# Side-chain requirements of a minibinder against a bacterial DUF4242 protein

## The starting design

The starting design is a 90-residue minibinder, modelled with two helices and their connecting loop lying against a bacterial DUF4242 domain-containing protein.

Target sequence: MKKHFICTHTYMSDEIKDKFFEDTKNLTDKELFDGMKTEKAELLQHWMGTEDFFYCHWYAEDEDAIFSALEQMGMNDVMVTLPTETQRYVSYDTLTGQPMVNPADLTK

Starting binder sequence: SFSRSKNTPYRFFRRFVEMILDGVETGRGDATLEDILNVMIRVAKLYGMTYLYDAAKAMKEELAASGASEAVKAERLRAFLRPLIEYLSQ

Predicted starting complex, target first:
Amino acid sequence: MKKHFICTHTYMSDEIKDKFFEDTKNLTDKELFDGMKTEKAELLQHWMGTEDFFYCHWYAEDEDAIFSALEQMGMNDVMVTLPTETQRYVSYDTLTGQPMVNPADLTK
Amino acid sequence: SFSRSKNTPYRFFRRFVEMILDGVETGRGDATLEDILNVMIRVAKLYGMTYLYDAAKAMKEELAASGASEAVKAERLRAFLRPLIEYLSQ
Repeated sequence: MKKHFICTHTYMSDEIKDKFFEDTKNLTDKELFDGMKTEKAELLQHWMGTEDFFYCHWYAEDEDAIFSALEQMGMNDVMVTLPTETQRYVSYDTLTGQPMVNPADLTK
Repeated sequence: SFSRSKNTPYRFFRRFVEMILDGVETGRGDATLEDILNVMIRVAKLYGMTYLYDAAKAMKEELAASGASEAVKAERLRAFLRPLIEYLSQ
């Protein structure tokens, strides 16, 4: 059963980041997302600003499934990944009009 | 009471250290020893891990000042990292 994770990422160095960006400059967002998709894990959202850390939303069976999917694209060699499981996922386009559930009540 | 092994940022940091120990032995990736320590410093800063932050900075300064071969520096890094696994597991 898949779960939601927010993954915090940072590149190993600016030099490794720059080389990776150059090596992948023609790779499309669809190719990147599809290339990291497996039976057990898929990348759903990506957020990157100008600071050292960037973030992704994963839907995956467990942390190992995320690292395996990242390995398909060689990502584990260029960046570090810190998965944090979440139990409450809410998006504006899926609002129910109901009170939000406390995550502590979901993990019992 | 506080347990690092049950605290998500410390558990993640342990996974990172374990990954690095495995990667240093296999020679995978282009990351230098300094790159590894810089990541430790950035992650420790992000999560407010003062002990790990100070320790990683000290190791970085020690390796930067050393005239030792890369192989000797890599062994020093491994010797620094191995006890951290135990620390992070408590």

On binder helix 1, R11 forms a salt bridge with target E63, while R15 pairs with target E63 and D64 and leans on F67. Binder F12 and F16 cover a target strand running from V80 to P83. In the loop, R28 pairs with target E71 and D77, and A31 meets target M12. From helix 2, V39, V43, L46 and Y47 cover a nonpolar surface formed by target M12, F53, V80 and L82, while R42 hydrogen-bonds to the target around T10.

All structures and effects on binding described here are computed rather than measured. Each design carries one mutation in the binder and is compared with its parent, the best design up to that point.

## Helix 1 near target V80 and M12

The first design changes F to M at position 16, where the ring rests on target V80. The mutation is predicted to be tolerated, and the parent is retained. Methionine still meets V80, suggesting that a flexible nonpolar chain can stand in for the ring. Contacts shift elsewhere without net benefit: binder M19 reaches target N76, for example, while binder R28 loses its salt bridge to E71.

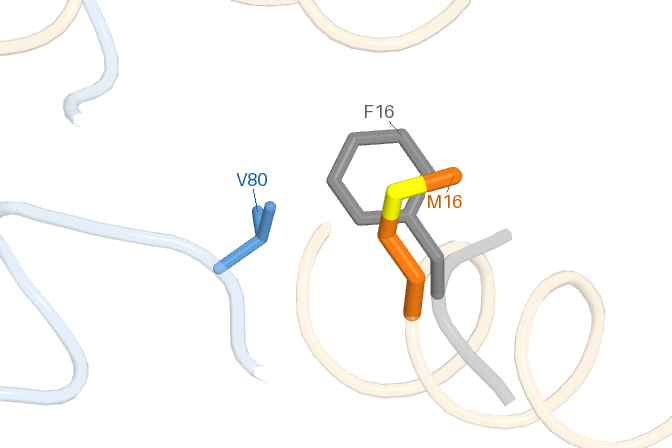
F to M at position 16 beside target V80, with the old side chain in gray, the new one in orange and the target's residues in blue. Each close-up shows one of several predicted models, with close polar atoms joined by dashes; only those that persist from model to model count as bonds in the text.

I to K at position 20 alters a residue with no consistent target contact. This design is level with the parent in silico and is not carried forward. The lysine lies against target M12, as binder F16 now does, but the added contact appears to be worth little.

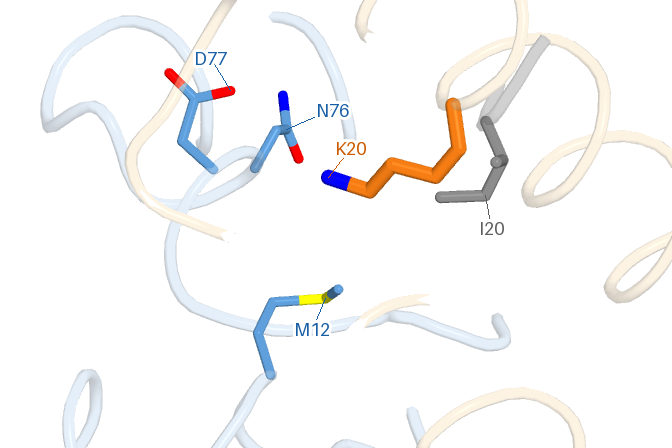
I to K at position 20, with target M12, N76 and D77.

## Helix 2 and the connecting loop

Binder D35, on helix 2, only grazes target M12, S13 and I16. Changing D to G at position 35 is predicted to be severely damaging. The binder can no longer be placed reliably on the target. Such light contacts do not explain the loss, although the aspartate may support the binder's local structure in a way that flexible glycine cannot.

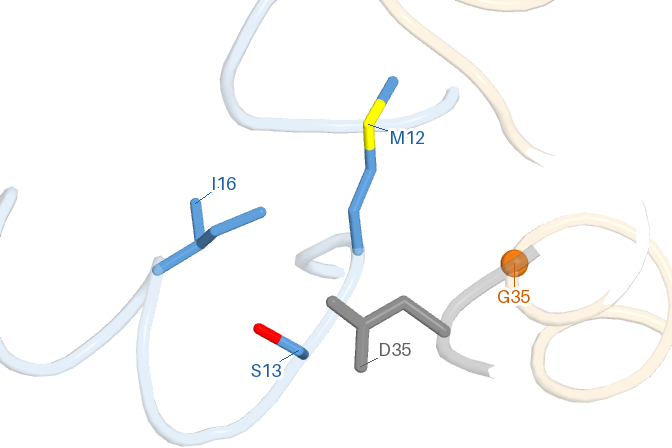
D to G at position 35, with target M12, S13 and I16.

Further along the helix, Y to M at position 47 replaces a ring that sits against target L82. The design underperforms the parent by a wide margin in silico, and its binding mode is uncertain. A broad, rigid ring may cover the leucine, or brace this end of the helix, better than a flexible chain.

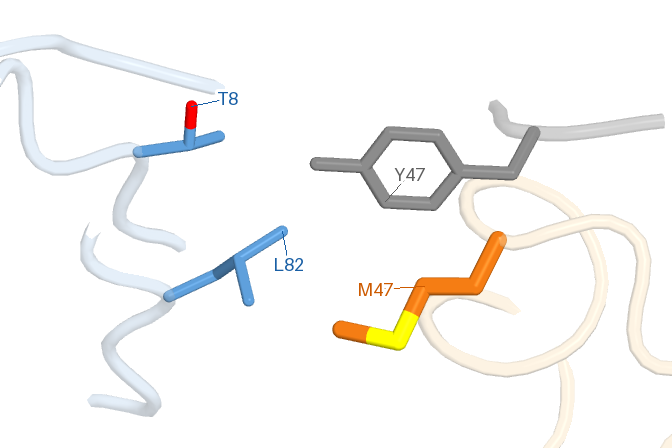
Y to M at position 47, with target T8 and L82.

In the loop, R to K at position 28 exchanges the residue that forms salt bridges with target E71 and D77. Predicted binding is essentially unchanged, and the parent stays. The lysine makes only marginal contact with these acids, so close pairing seems dispensable, at least while a positive charge remains nearby.

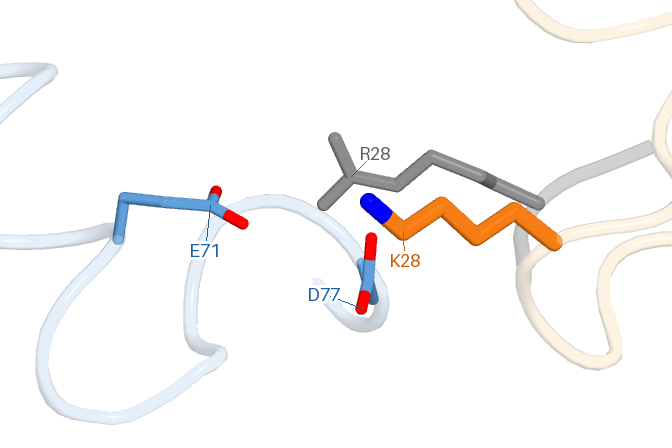
R to K at position 28, with target E71 and D77.

D to L at position 35 puts a nonpolar side chain where aspartate skims target M12, S13 and I16. A large loss of binding is predicted, and no dependable model of the complex emerges. Leucine suits helices well, so helix propensity alone is unlikely to be what this position needs.

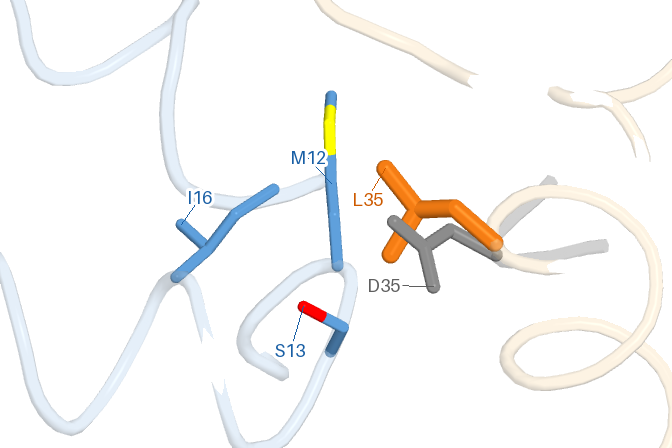
D to L at position 35, with target M12, S13 and I16.

Binder R42 hydrogen-bonds to target T10 and the backbone of Y11 and M12, and lies against D52. Mutating R to W at position 42 is predicted to be highly damaging, leaving the binder without a well-defined placement. The bulky, neutral indole probably cannot follow arginine into this polar site.

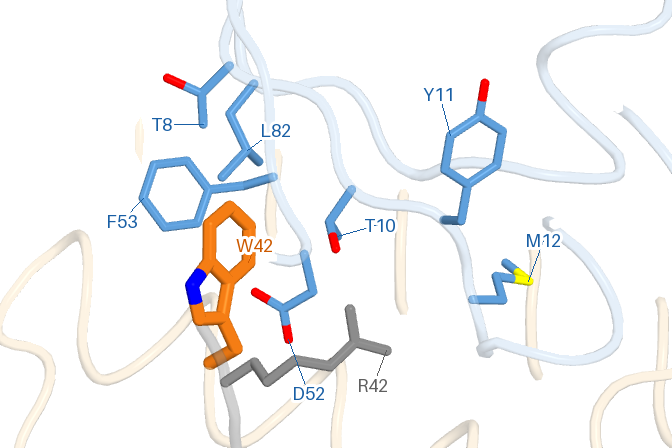
R to W at position 42, with target T8, T10, Y11, M12, D52, F53 and L82.

R to I at position 42 offers the same site, between target T10 and D52, a short, branched hydrocarbon. This design falls far below the parent in silico, and its interface is unresolved. Isoleucine has neither charge nor a side-chain hydrogen-bond donor, which likely leaves the target's polar groups without a partner.

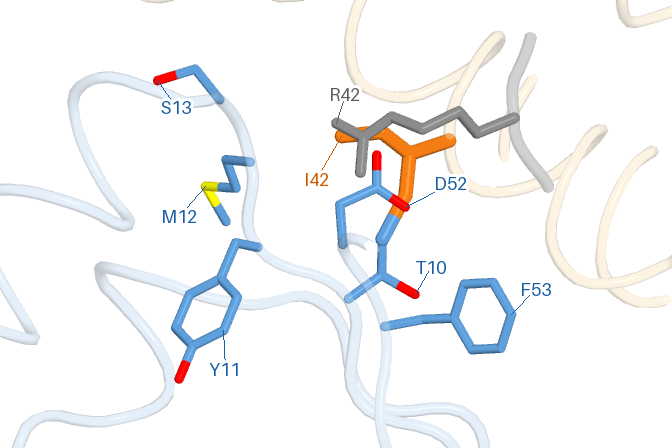
R to I at position 42, with target T10 to S13, D52 and F53.

With D to S at position 35, the residue at the fringe of target M12, S13 and I16 becomes a small, neutral, polar one. The mutation is predicted to be very damaging, and the bound arrangement is uncertain. Since glycine, leucine and serine all fare badly, the carboxylate itself probably matters, perhaps through interactions within the binder.

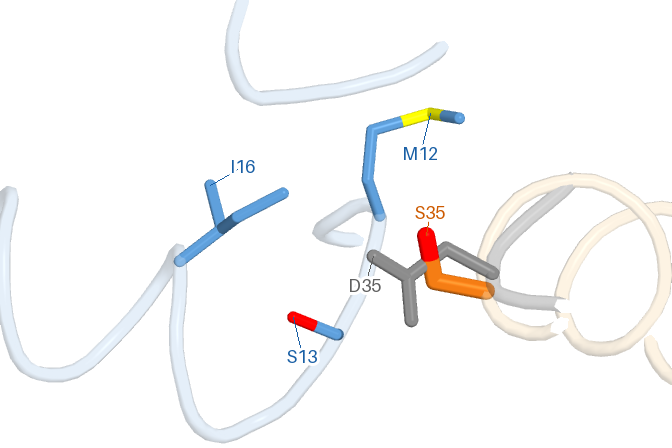
D to S at position 35, overlaid on the parent's pose, with target M12, S13 and I16.

R to H at position 42 substitutes a polar ring for the arginine that bonds to target T10 and the adjacent backbone. In silico the design underperforms heavily, with no trustworthy docked position. Histidine can form hydrogen bonds but is shorter and mostly uncharged, which points to reach and positive charge as the requirements.

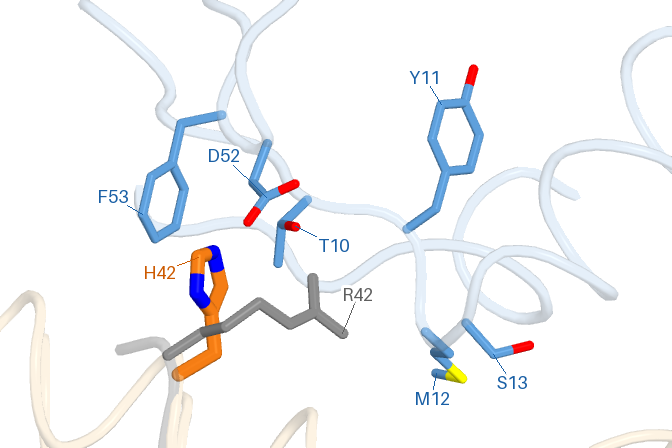
R to H at position 42, with target T10 to S13, D52 and F53.

D to K at position 30 reverses the charge of a loop residue that just brushes target I16. The mutation is predicted to be damaging, though less so than those on helix 2. The complex is too uncertain for new contacts to be assigned, but repulsion from nearby target K19 is a plausible cause.

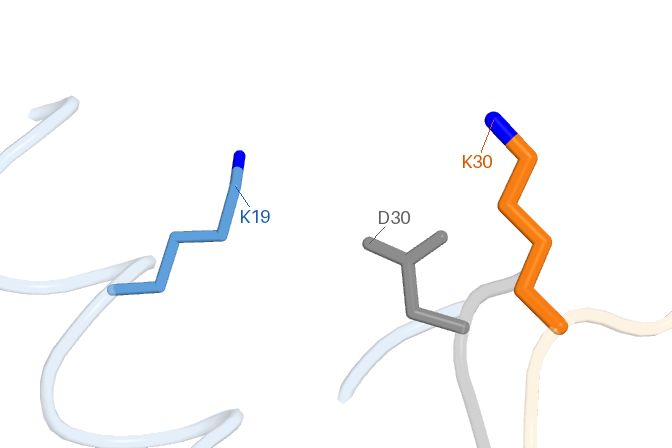
D to K at position 30, overlaid on the parent's pose, with target K19.

## Helix 1 along target N76 to P83

F to Y at position 16 adds a hydroxyl to the ring that contacts target V80. The design underperforms the parent in silico. Tyrosine keeps the V80 contact, so the contacts alone do not account for the difference. Given that methionine is accepted here, the cost may lie in bringing a polar group into a nonpolar environment.

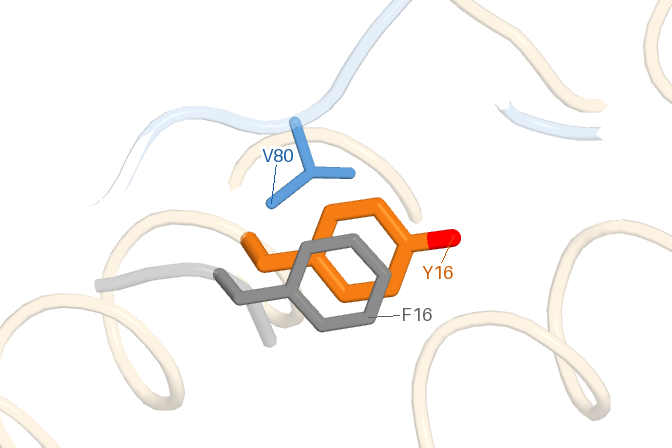
F to Y at position 16, with target V80.

G to R at position 23 introduces a long side chain where helix 1 has no persistent contact with the target. This mutation is predicted to be strongly advantageous, and the design becomes the parent. The arginine lies along target M12 and hydrogen-bonds to the backbone of N76 and M79. Replacing glycine probably steadies the helix while extending the binder toward the target, so the benefit need not come from these particular bonds.

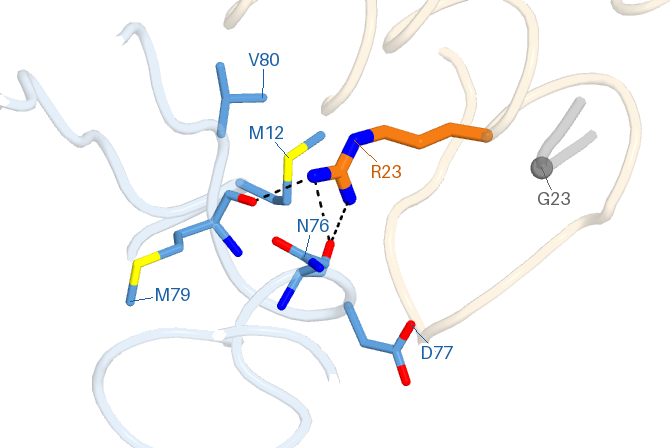
G to R at position 23, with target M12, N76, D77, M79 and V80.

In this parent, binder F12 rests against target L82. Changing F to N at position 12 gives a design that outperforms it in silico and takes its place, carrying both N12 and R23 forward. Asparagine contacts target L82 and P83 and hydrogen-bonds to the P83 backbone, suggesting that this part of the strand is better served by a polar partner than by a large ring. Elsewhere, binder M19 gains contact with target N76, while some packing is lost, including that of binder F16 with L82 and binder R23 with M12.

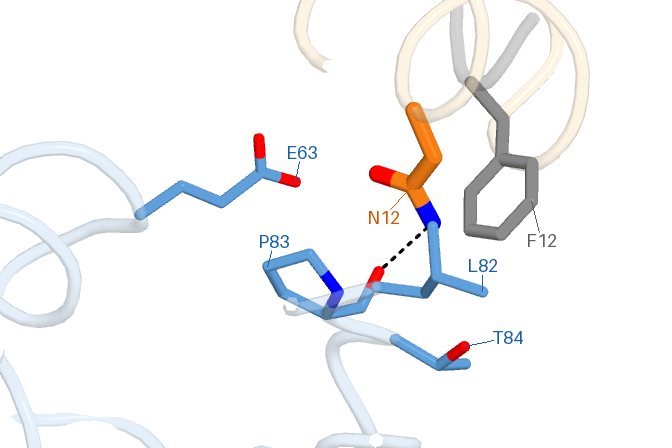
F to N at position 12, with target E63, L82, P83 and T84.

## Charged positions across the loop and helices

D to A at position 30 removes the charge from a loop residue that now sits against target I16. The mutation is predicted to be tolerated but is not adopted. Alanine preserves the I16 contact. The acid therefore seems unnecessary in this parent, and the earlier loss with lysine more likely reflects its positive charge or length.

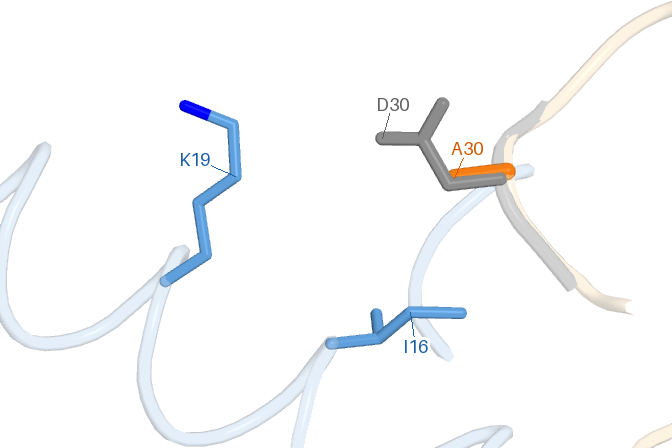
D to A at position 30, with target I16 and K19.

R to K at position 42 replaces an arginine that, in the current parent, bonds to target T10 and the Y11 backbone and touches D52 and F53. The two designs perform comparably in silico, and arginine is kept. Lysine retains the T10 hydrogen bond and forms a salt bridge with D52. Although tryptophan, isoleucine and histidine are assessed in a different parent, the contrast supports a need for a long, positively charged side chain.

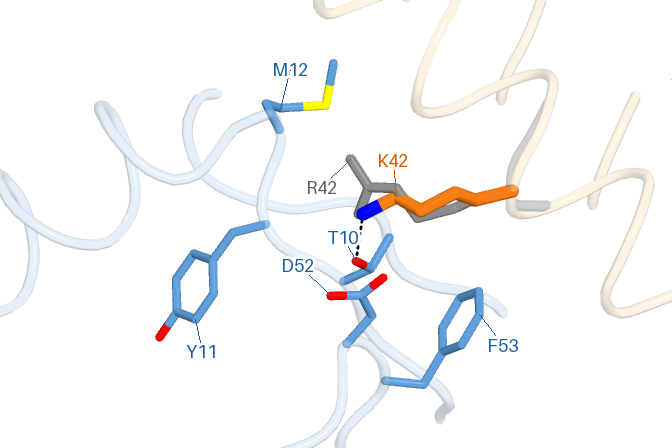
R to K at position 42, with target T10, Y11, M12, D52 and F53.

The parent's R23 donates a hydrogen bond to the backbone of target N76. Mutating R to K at position 23 leaves predicted binding about the same, so the parent stands. Lysine keeps that bond and adds a salt bridge with target D77, whose value may be offset by the cost of drawing both charges away from water.

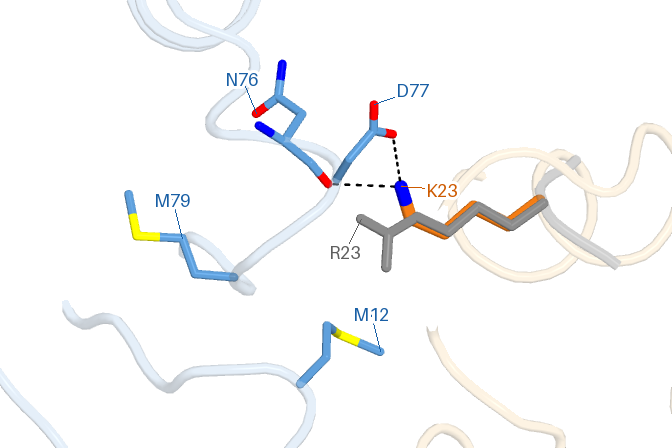
R to K at position 23, with target M12, N76, D77 and M79.

R to K at position 28 recurs, now alongside binder N12 and R23, with the arginine again paired to target E71 and D77. It is predicted to be tolerated and is not carried forward. This time lysine maintains the salt bridges. A neutral result both with and without close pairing suggests that exact geometry matters little at this acidic patch.

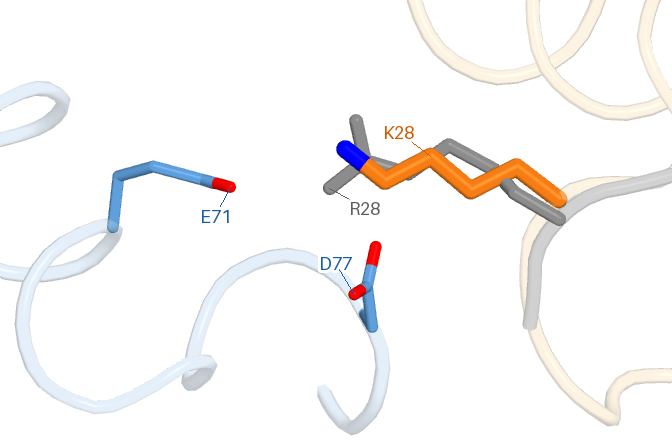
R to K at position 28, shown beside target E71 and D77.

R to Q at position 23 puts a neutral amide in place of the arginine bonded to the target N76 backbone. The design roughly matches the parent in silico and does not replace it. Glutamine only lightly touches target M12, N76 and D77. Neither the charge nor the hydrogen bond thus appears essential, and what arginine, lysine and glutamine share may be more important: all are long, polar and far better suited to a helix than glycine.

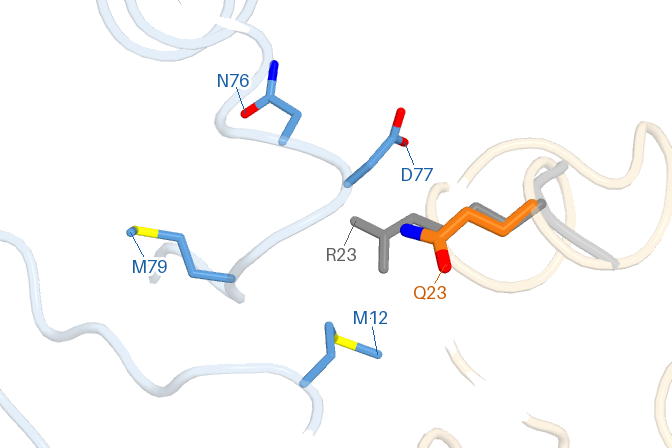
R to Q at position 23, with target M12, N76, D77 and M79.

## The interface as a whole

The best design combines G to R at position 23 with F to N at position 12. It greatly outperforms the starting design in silico, and its interface is predicted with confidence.

Final binder sequence: SFSRSKNTPYRNFRRFVEMILDRVETGRGDATLEDILNVMIRVAKLYGMTYLYDAAKAMKEELAASGASEAVKAERLRAFLRPLIEYLSQ

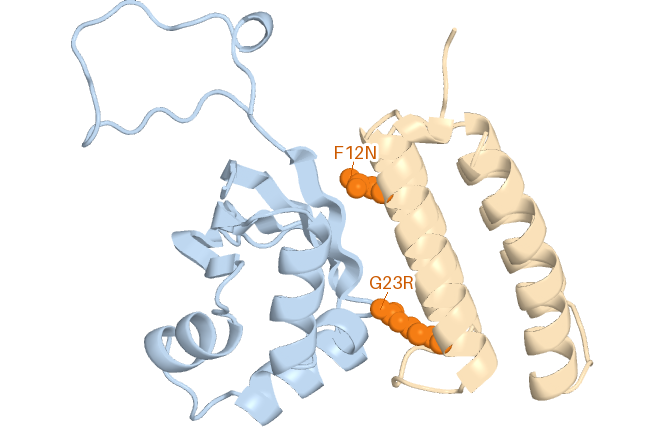
The final complex, with the target in pale blue, the binder in pale orange and the mutated side chains, N12 and R23, as orange spheres.

The predictions favor a binder that covers the target's nonpolar surface and supplies polar partners around it. On helix 1, this means asparagine at position 12 to meet the target P83 backbone, phenylalanine or methionine at position 16 over target V80, and a long, helix-compatible residue such as arginine, lysine or glutamine at position 23. On helix 2, they favor aspartate at position 35 despite its sparse contacts, arginine or lysine at position 42 between target T10 and D52, and tyrosine at position 47 against target L82.

The loop appears more permissive, accepting arginine or lysine at position 28 and aspartate or alanine at position 30. Binder R11 and R15 face target E63 and D64, and binder M19, A31, V39, V43 and L46 provide nonpolar contact, although no mutation tests their importance. The predictions argue against glycine at position 23, tyrosine at 16 and lysine at 30, and weigh heavily against methionine at 47, loss of the acid at 35, or a side chain at 42 that lacks the combination of reach and positive charge.